# Talking to a Tyrosine: A Binder Design Seminar

Let's begin with one tyrosine on the target, late in its chain. It offers a flat aromatic face, and an aspartate sits one helical turn further on, so a binder can meet grease and charge almost side by side. The target is a metalloregulator of the ArsR/SmtB family from Vibrio; proteins of this family typically repress genes until a metal ion releases them from DNA.

Target sequence: MQDIFEALSDPHRRKILDMLKHGELCSSDIASQLDITPASVTHHLNKLRSANLIIKTRKGRNIYYTVHTSLMEDVLTYMYSLIDTKGLK

Starting binder sequence: SRLVEPLRKAAEKSKAFAEQLGRKRGKDLSAEVEVKDKEDEVDVVLTFYRNGKPVVVEPLPFYKKKVKPVVASAIVLLTVLPIVMELIKQQ

Structure prediction before any mutation:
Amino acid sequence: MQDIFEALSDPHRRKILDMLKHGELCSSDIASQLDITPASVTHHLNKLRSANLIIKTRKGRNIYYTVHTSLMEDVLTYMYSLIDTKGLK
Amino acid sequence: SRLVEPLRKAAEKSKAFAEQLGRKRGKDLSAEVEVKDKEDEVDVVLTFYRNGKPVVVEPLPFYKKKVKPVVASAIVLLTVLPIVMELIKQQ
């Protein structure tokens, strides 16, 4: 399974995911709304991609990010399973 | 709205999880859930309390035209459960 809790332990990464829930954004859109450097935005986006939470897509000469929608059903199932059985561990 | 029930479920499950884990770990952790059904969006607000004091407020707005229920529910869990785990670890 993914390292979802590590990927989302940082408040900036949680905010980025929240920003992307309504549609795609490029890294400059994301940076304009966060009080951090563009290099830090790129780092956070790479962490989220490594956890399979977002997708990077090239459209022409621009790069866009979206929530990994096709995996969200599996993520939801996993998270609810974790909630329902966390006491067993 | 098609978002309200899935979002309320995700938020209430998150509240129940936090409170159950708090009891298991000997922590006074509770939460309140508010789901506001507005014209263009549904707002989900979770407020976490430790020892009776509010320590985290997590507002999560969801535009009705732009987000699918499964994505909305997943975002609630993905945002809130890491926060709960952080709150449990602080003591």

Everything here about structure and binding is computed, not measured at the bench.

That tyrosine is target Tyr80, and the aspartate is Asp84. In the starting model, the binder's first helix reaches both: Lys9 and Lys13 lie against Tyr80, Ala10 hydrogen-bonds to it through its backbone, and Lys13 forms a salt bridge with Asp84. The binder's second helix lies over a greasy strip of the target that includes Phe5, Leu8, Leu17, Met72, Leu76 and Met79. Between the helices, a loop around binder Pro61 to Lys66 meets target Lys21 and His22. At each step, try guessing before you read on.

## Step 1: Pro82Val

The binder bearing Pro82Val, a second-helix mutation, is predicted to underperform the incumbent. Pro82 rests on target Phe5 and Leu8; Val82 keeps Leu8, loses Phe5 and touches Arg14. Nearby, binder Ile75 and Leu78 both lose target Leu17. Perhaps valine's different shape covers the aromatic ring less well. The starting design remains the incumbent.

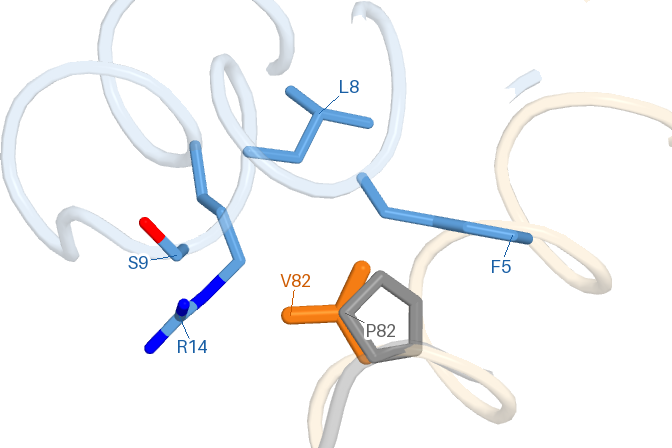
Close-up of Pro82Val, with the old side chain in gray, the new one in orange, and target Phe5, Leu8, Ser9 and Arg14 in blue. In every panel, a dashed line is a polar contact in that particular model; the description keeps to bonds found in a majority of the models.

## Step 2: Ile75Tyr

The Ile75Tyr variant's predicted binding to the target underperforms the incumbent's. Ile75, on the second helix, sits against target Leu17 and Lys21. Tyr75 keeps both and adds contact and a hydrogen bond with Asp18. But binder Leu78 loses Leu17 and Met79, so the bulkier ring may disturb its greasy neighbor. The mutation is dropped.

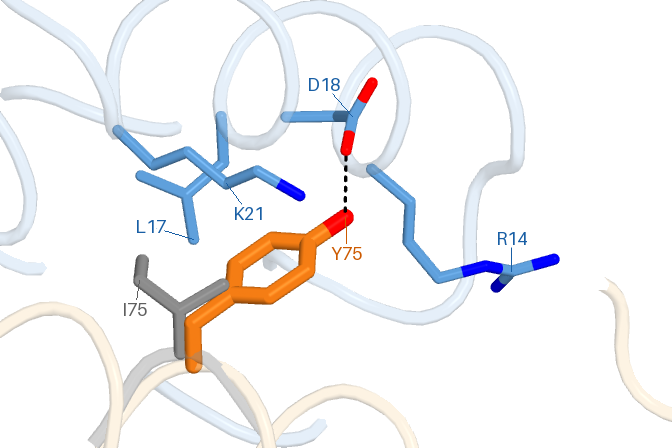
Close-up of Ile75Tyr, with target Arg14, Leu17, Asp18 and Lys21.

## Step 3: Ala74Leu

With Ala74Leu, the association of this binder with the target is expected to deteriorate badly. Ala74 is a small second-helix residue resting on target Met72. For Leu74, the model finds no placement it can trust, so there are no new contacts to read. A likely reason is size: leucine may need more room than alanine leaves. Ala74 stays.

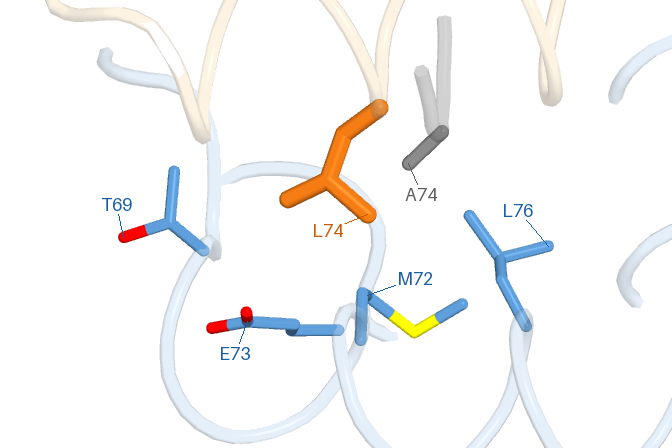
Close-up of Ala74Leu, with target Thr69, Met72, Glu73 and Leu76.

## Step 4: Lys66Ser/Leu78Tyr

The binder bearing Lys66Ser/Leu78Tyr is predicted to fall far short of the incumbent. Lys66, in the loop, touches target His22. Leu78, on the second helix, is surrounded by target Leu8, Leu17, Leu53, Val75 and Met79. Neither replacement gets a reliable modelled position. A polar, bulky tyrosine could suit that greasy pocket poorly, but the pair can't tell us which mutation does the harm. Neither is kept.

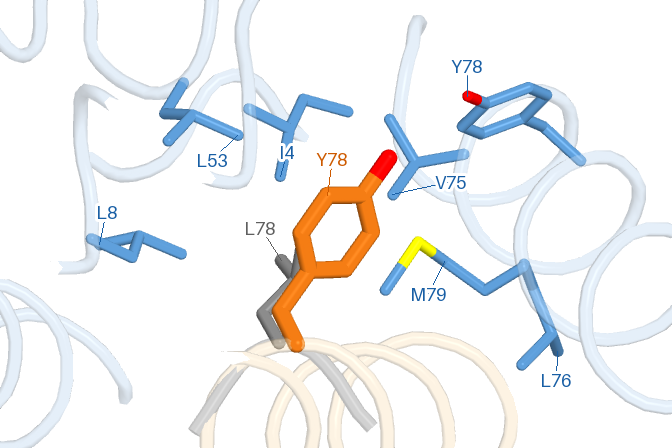
Close-up of Leu78Tyr, the variant laid onto the earlier design's pose, with target Ile4, Leu8, Leu53, Val75, Leu76, Tyr78 and Met79.

## Step 5: Leu78Tyr

The Leu78Tyr variant's predicted binding to the target is far weaker than the incumbent's. Here the mutation stands alone, with Lys66 intact, and the model again cannot settle the tyrosine. So Leu78Tyr is enough by itself for a large predicted loss, consistent with a pocket that prefers a compact greasy side chain. What Lys66Ser adds remains unknown. Leu78 stays.

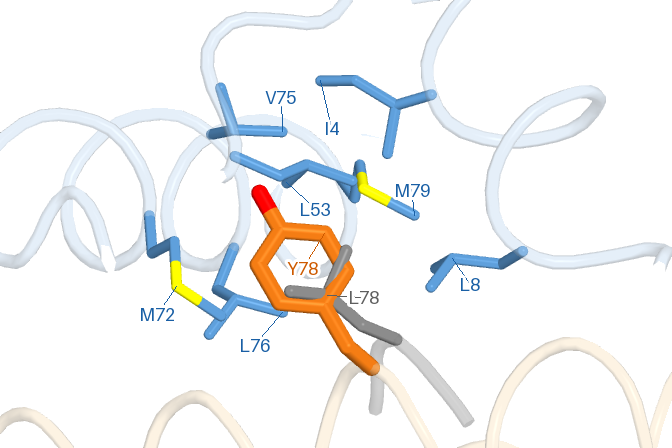
Close-up of Leu78Tyr, with target Ile4, Leu8, Leu53, Met72, Val75, Leu76 and Met79.

## Step 6: Phe62Leu

With Phe62Leu, the association of this binder with the target is predicted to hold about level. Phe62, in the loop, lies on target Lys21. Leu62 gives up that side-chain contact, but its backbone hydrogen-bonds to Lys21. Around it, Pro61 and Tyr63 lose their backbone hydrogen bonds, while Lys64 gains one to His22. These exchanges may roughly cancel. The incumbent keeps Phe62.

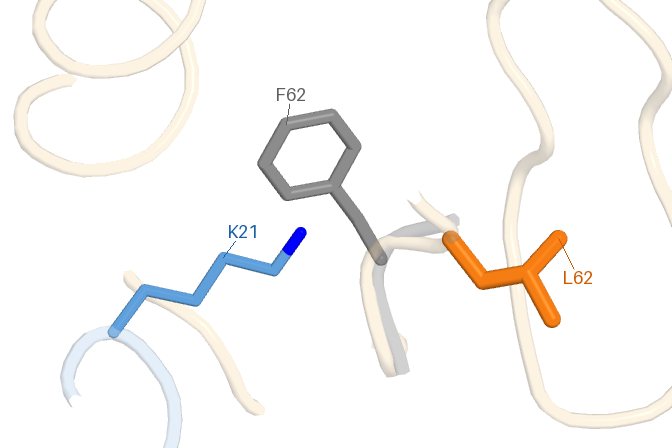
Close-up of Phe62Leu, the old binder laid onto the new pose, with target Lys21.

## Step 7: Ala10Leu/Val67Asp

The binder bearing Ala10Leu/Val67Asp is predicted to trail the incumbent by a wide margin. On the first helix, Ala10 offers target Tyr80 a backbone hydrogen bond; Leu10 offers side-chain contact instead, and neighboring Lys9 loses Tyr80. In the loop, Val67 has little contact, whereas Asp67 touches and hydrogen-bonds to target His22. That gain doesn't rescue the design. Losing the backbone bond may matter, but the two mutations are not separated. Both are set aside.

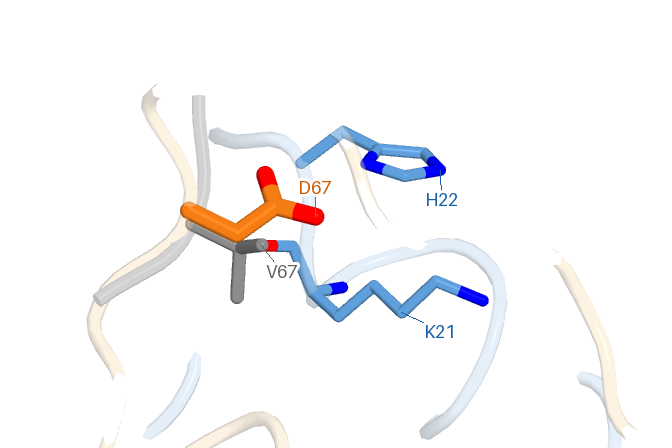
Close-up of Val67Asp, with target Lys21 and His22.

## Step 8: Phe62Gln/Leu77Asn

The Phe62Gln/Leu77Asn variant's predicted binding to the target falls far below the incumbent's. Phe62 lies on target Lys21, and second-helix Leu77 covers target Leu76, Met79 and Tyr80. Neither new side chain is placed with confidence. Polar asparagine is a doubtful match for that greasy trio, but the blame can't be divided between the two mutations. The incumbent is unchanged.

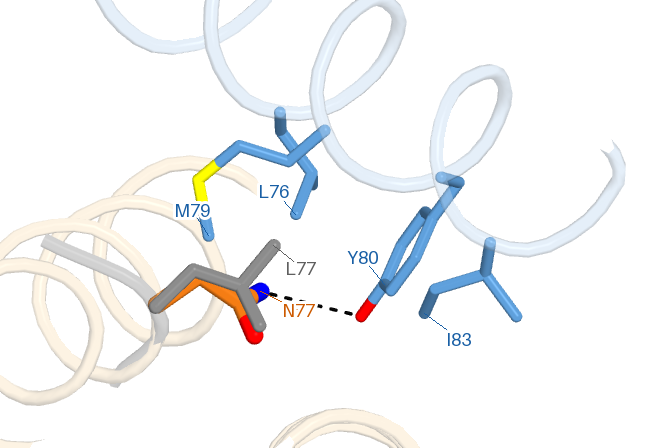
Close-up of Leu77Asn, with target Leu76, Met79, Tyr80 and Ile83.

## Step 9: Leu77Met

With Leu77Met, the association of this binder with the target is predicted to deteriorate. Met77 is still greasy and still meets target Met79 and Tyr80, but its contact with Leu76 is gone. Methionine's longer, slimmer side chain may cover this patch less completely. Leu77 stays.

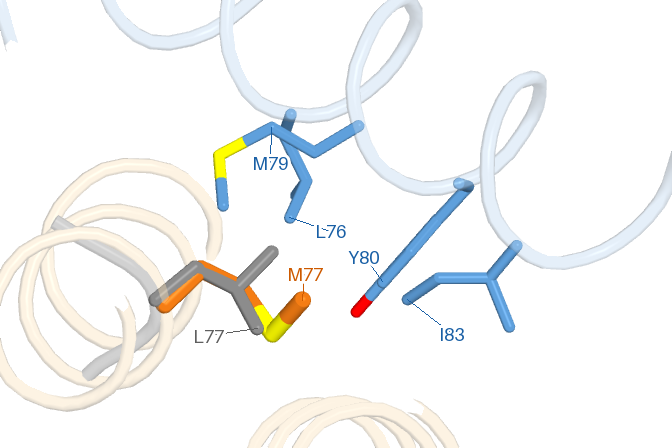
Close-up of Leu77Met, with target Leu76, Met79, Tyr80 and Ile83.

## Step 10: Ile83Leu

The binder bearing Ile83Leu is predicted to outperform the incumbent. At this second-helix position, both side chains lie on target Arg14, so the direct contact doesn't explain the gain. The loop does shift: Phe62 takes over the backbone hydrogen bond to Lys21 from Pro61 and now touches His22, while Tyr63 moves from His22 to Lys21. Whether that helps is unclear. Leu83 is carried forward in a new incumbent.

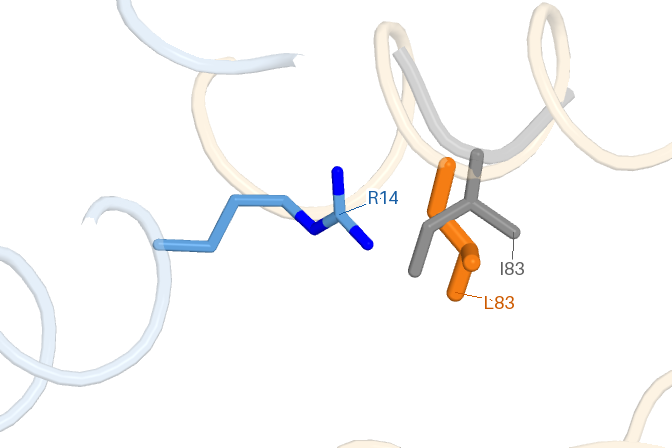
Close-up of Ile83Leu, with target Arg14.

## Step 11: Val56Arg/Phe62Tyr

The Val56Arg/Phe62Tyr variant's predicted binding to the target outperforms the incumbent's. Residue 56, on a strand, has no steady target contact before or after. In the loop, Phe62 gives a backbone hydrogen bond to Lys21 and touches His22; Tyr62 trades these for side-chain contact with Lys21. Pro61 now hydrogen-bonds to His22 through its backbone, and Tyr63 and Lys66 touch it. This fuller cover of His22 may help, but neither mutation can claim the gain. Both join Leu83 in the incumbent.

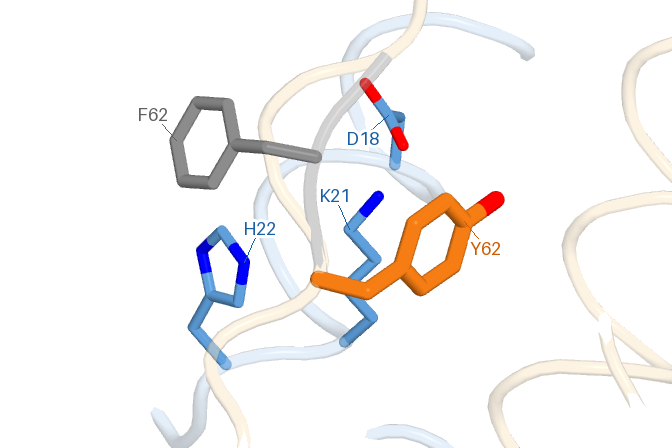
Close-up of Phe62Tyr, with target Asp18, Lys21 and His22.

## Step 12: Leu81Tyr

With Leu81Tyr, the association of this binder with the target is predicted to weaken. Leu81, on the second helix, meets target Phe5, Met79 and Ile83. Tyr81 keeps the first two but swaps Ile83 for Leu82. Its neighbors lose contacts too: Leu78 with Leu53, Thr79 with Arg14 and Pro82 with Phe5. A larger, more polar side chain may fit this greasy patch less well. Leu81 stays.

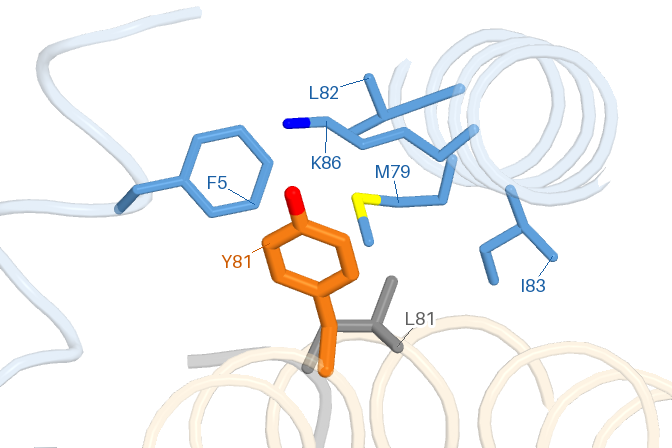
Close-up of Leu81Tyr, with target Phe5, Met79, Leu82, Ile83 and Lys86.

## Step 13: Ile75Lys

The binder bearing Ile75Lys is predicted to do far worse than the incumbent. Ile75 again starts on target Leu17 and Lys21, and the model finds no dependable place for Lys75. The likely trouble is charge: the mutation brings a positive group towards target Lys21, which is also positive. Ile75 stays.

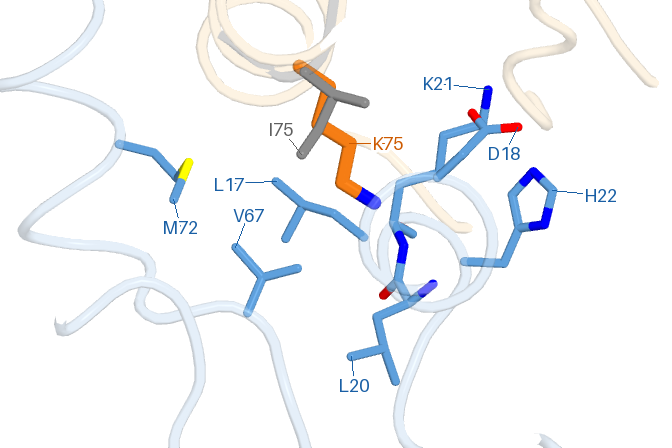
Close-up of Ile75Lys, the variant laid onto the earlier design's pose, with target Leu17, Asp18, Leu20, Lys21, His22, Val67 and Met72.

## Step 14: Ile75Tyr

The Ile75Tyr variant's predicted binding to the target is much poorer than the incumbent's. This is the mutation from step 2, now in the improved background. Tyr75 keeps Leu17 and Lys21, touches target Val67, and its side chain hydrogen-bonds to Leu17's backbone. Meanwhile Pro61 loses its backbone bond to His22, Leu78 loses Leu53 and Thr79 loses Arg14. The larger ring may gain locally at its neighbors' expense. It is not adopted.

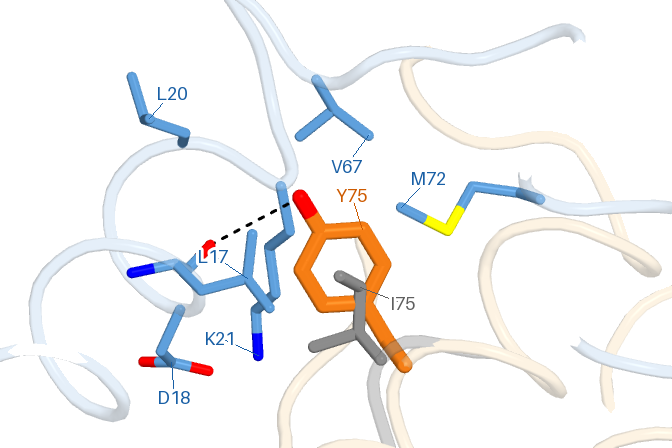
Close-up of Ile75Tyr, with target Leu17, Asp18, Leu20, Lys21, Val67 and Met72.

## Step 15: Pro82Val

With Pro82Val, the association of this binder with the target is predicted to deteriorate sharply. This time Val82 keeps both target Phe5 and Leu8, so its own contacts don't account for the drop. Next door, Leu78 picks up Ile4 but loses Leu17 and Leu53, and Thr79 loses Arg14. The altered shape may unsettle these neighbors. Pro82 stays.

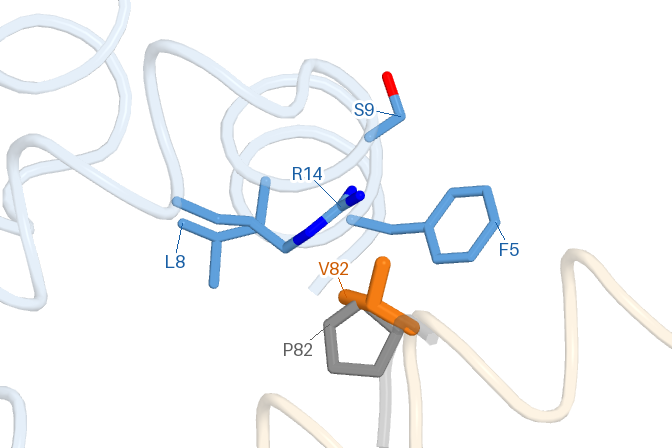
Close-up of Pro82Val, with target Phe5, Leu8, Ser9 and Arg14.

## Step 16: Ile75Leu

The binder bearing Ile75Leu is predicted to underperform the incumbent. Leu75 is as greasy as isoleucine and touches the same two target residues, Leu17 and Lys21. Elsewhere, Val71 gains Thr69 and Thr79 loses Arg14. These contacts explain little; a difference in side-chain shape is possible. The incumbent keeps Ile75.

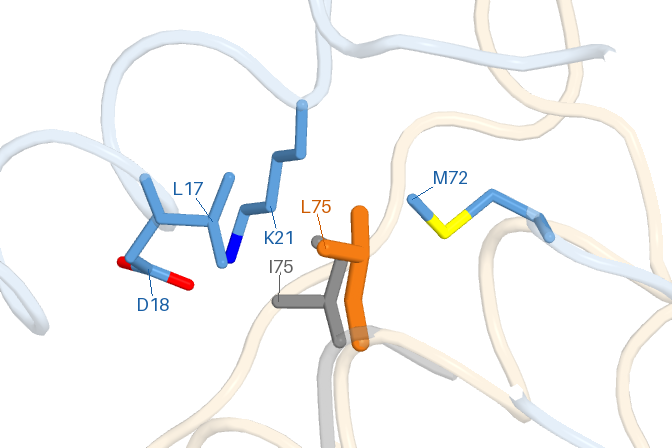
Close-up of Ile75Leu, with target Leu17, Asp18, Lys21 and Met72.

## Step 17: Ile75Tyr/Leu81Tyr

The Ile75Tyr/Leu81Tyr variant's predicted binding to the target falls well short of the incumbent's. Tyr75 hydrogen-bonds to the backbones of target Leu17 and Lys21 and also touches Val67. Tyr81 keeps only Phe5, losing Met79 and Ile83, while Leu78 loses Leu17 and Leu53. Added polar bonds may not repay the lost greasy contact, though the pair leaves each share open. Neither mutation is kept.

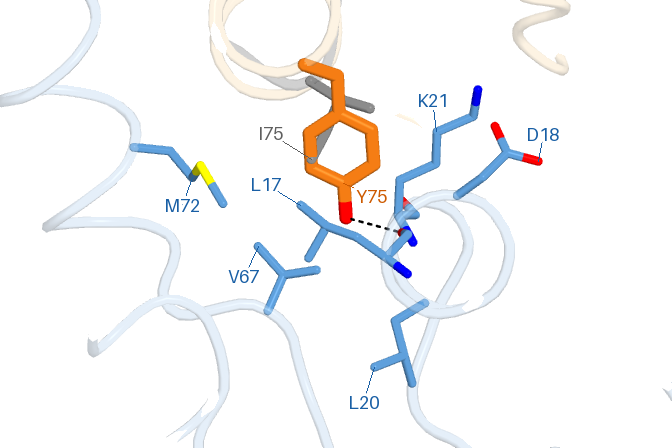
Close-up of Ile75Tyr, with target Leu17, Asp18, Leu20, Lys21, Val67 and Met72.

## Where the design ends up

The best design is the one from step 11, carrying Val56Arg, Phe62Tyr and Ile83Leu. It is predicted to bind far better than the starting design.

Final binder sequence: SRLVEPLRKAAEKSKAFAEQLGRKRGKDLSAEVEVKDKEDEVDVVLTFYRNGKPVRVEPLPYYKKKVKPVVASAIVLLTVLPLVMELIKQQ

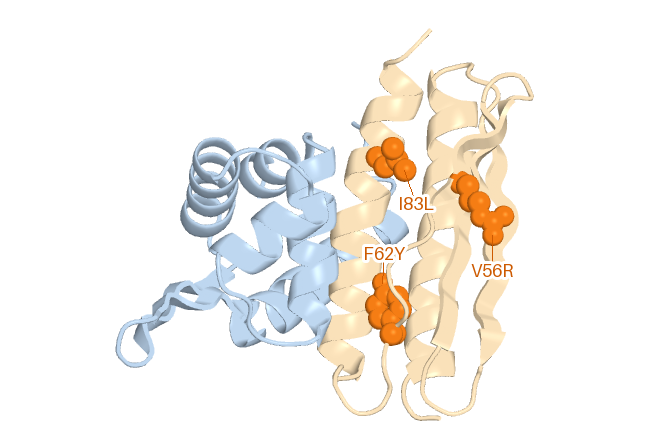
The whole final complex, with the target in pale blue, the binder in pale orange, and the side chains that differ from the start as orange spheres.

## What this target wants from a binder

The predictions favor a greasy second helix, finely fitted to the target's strip. Leu78 carries its center: it meets target Leu8, Leu17, Leu53, Met72, Val75 and Met79, and tyrosine there is predicted to be very costly. Leu77 and Leu81 do better as leucine than as methionine and tyrosine, respectively. Position 75 wants isoleucine specifically: tyrosine, lysine and even leucine all lose ground. Position 74 wants to stay small, and position 82 favors proline over valine in both backgrounds. At 83, leucine is favored over isoleucine, for reasons the contacts don't show.

The loop is more forgiving. At position 62, leucine matches phenylalanine, and tyrosine appears in a better design, though alongside Val56Arg. Glutamine appears only in a poor one, alongside Leu77Asn.

On the first helix, the model keeps Lys13 near Asp84 and Ala10's backbone bonded to Tyr80. Replacing Ala10 looks risky, but it was tried only together with Val67Asp.

What to avoid, then, is extra bulk or polarity along the greasy strip, and positive charge at position 75 near target Lys21. A new hydrogen bond is no guarantee either: Tyr75 gains them in every background, and each time the design is predicted to get worse.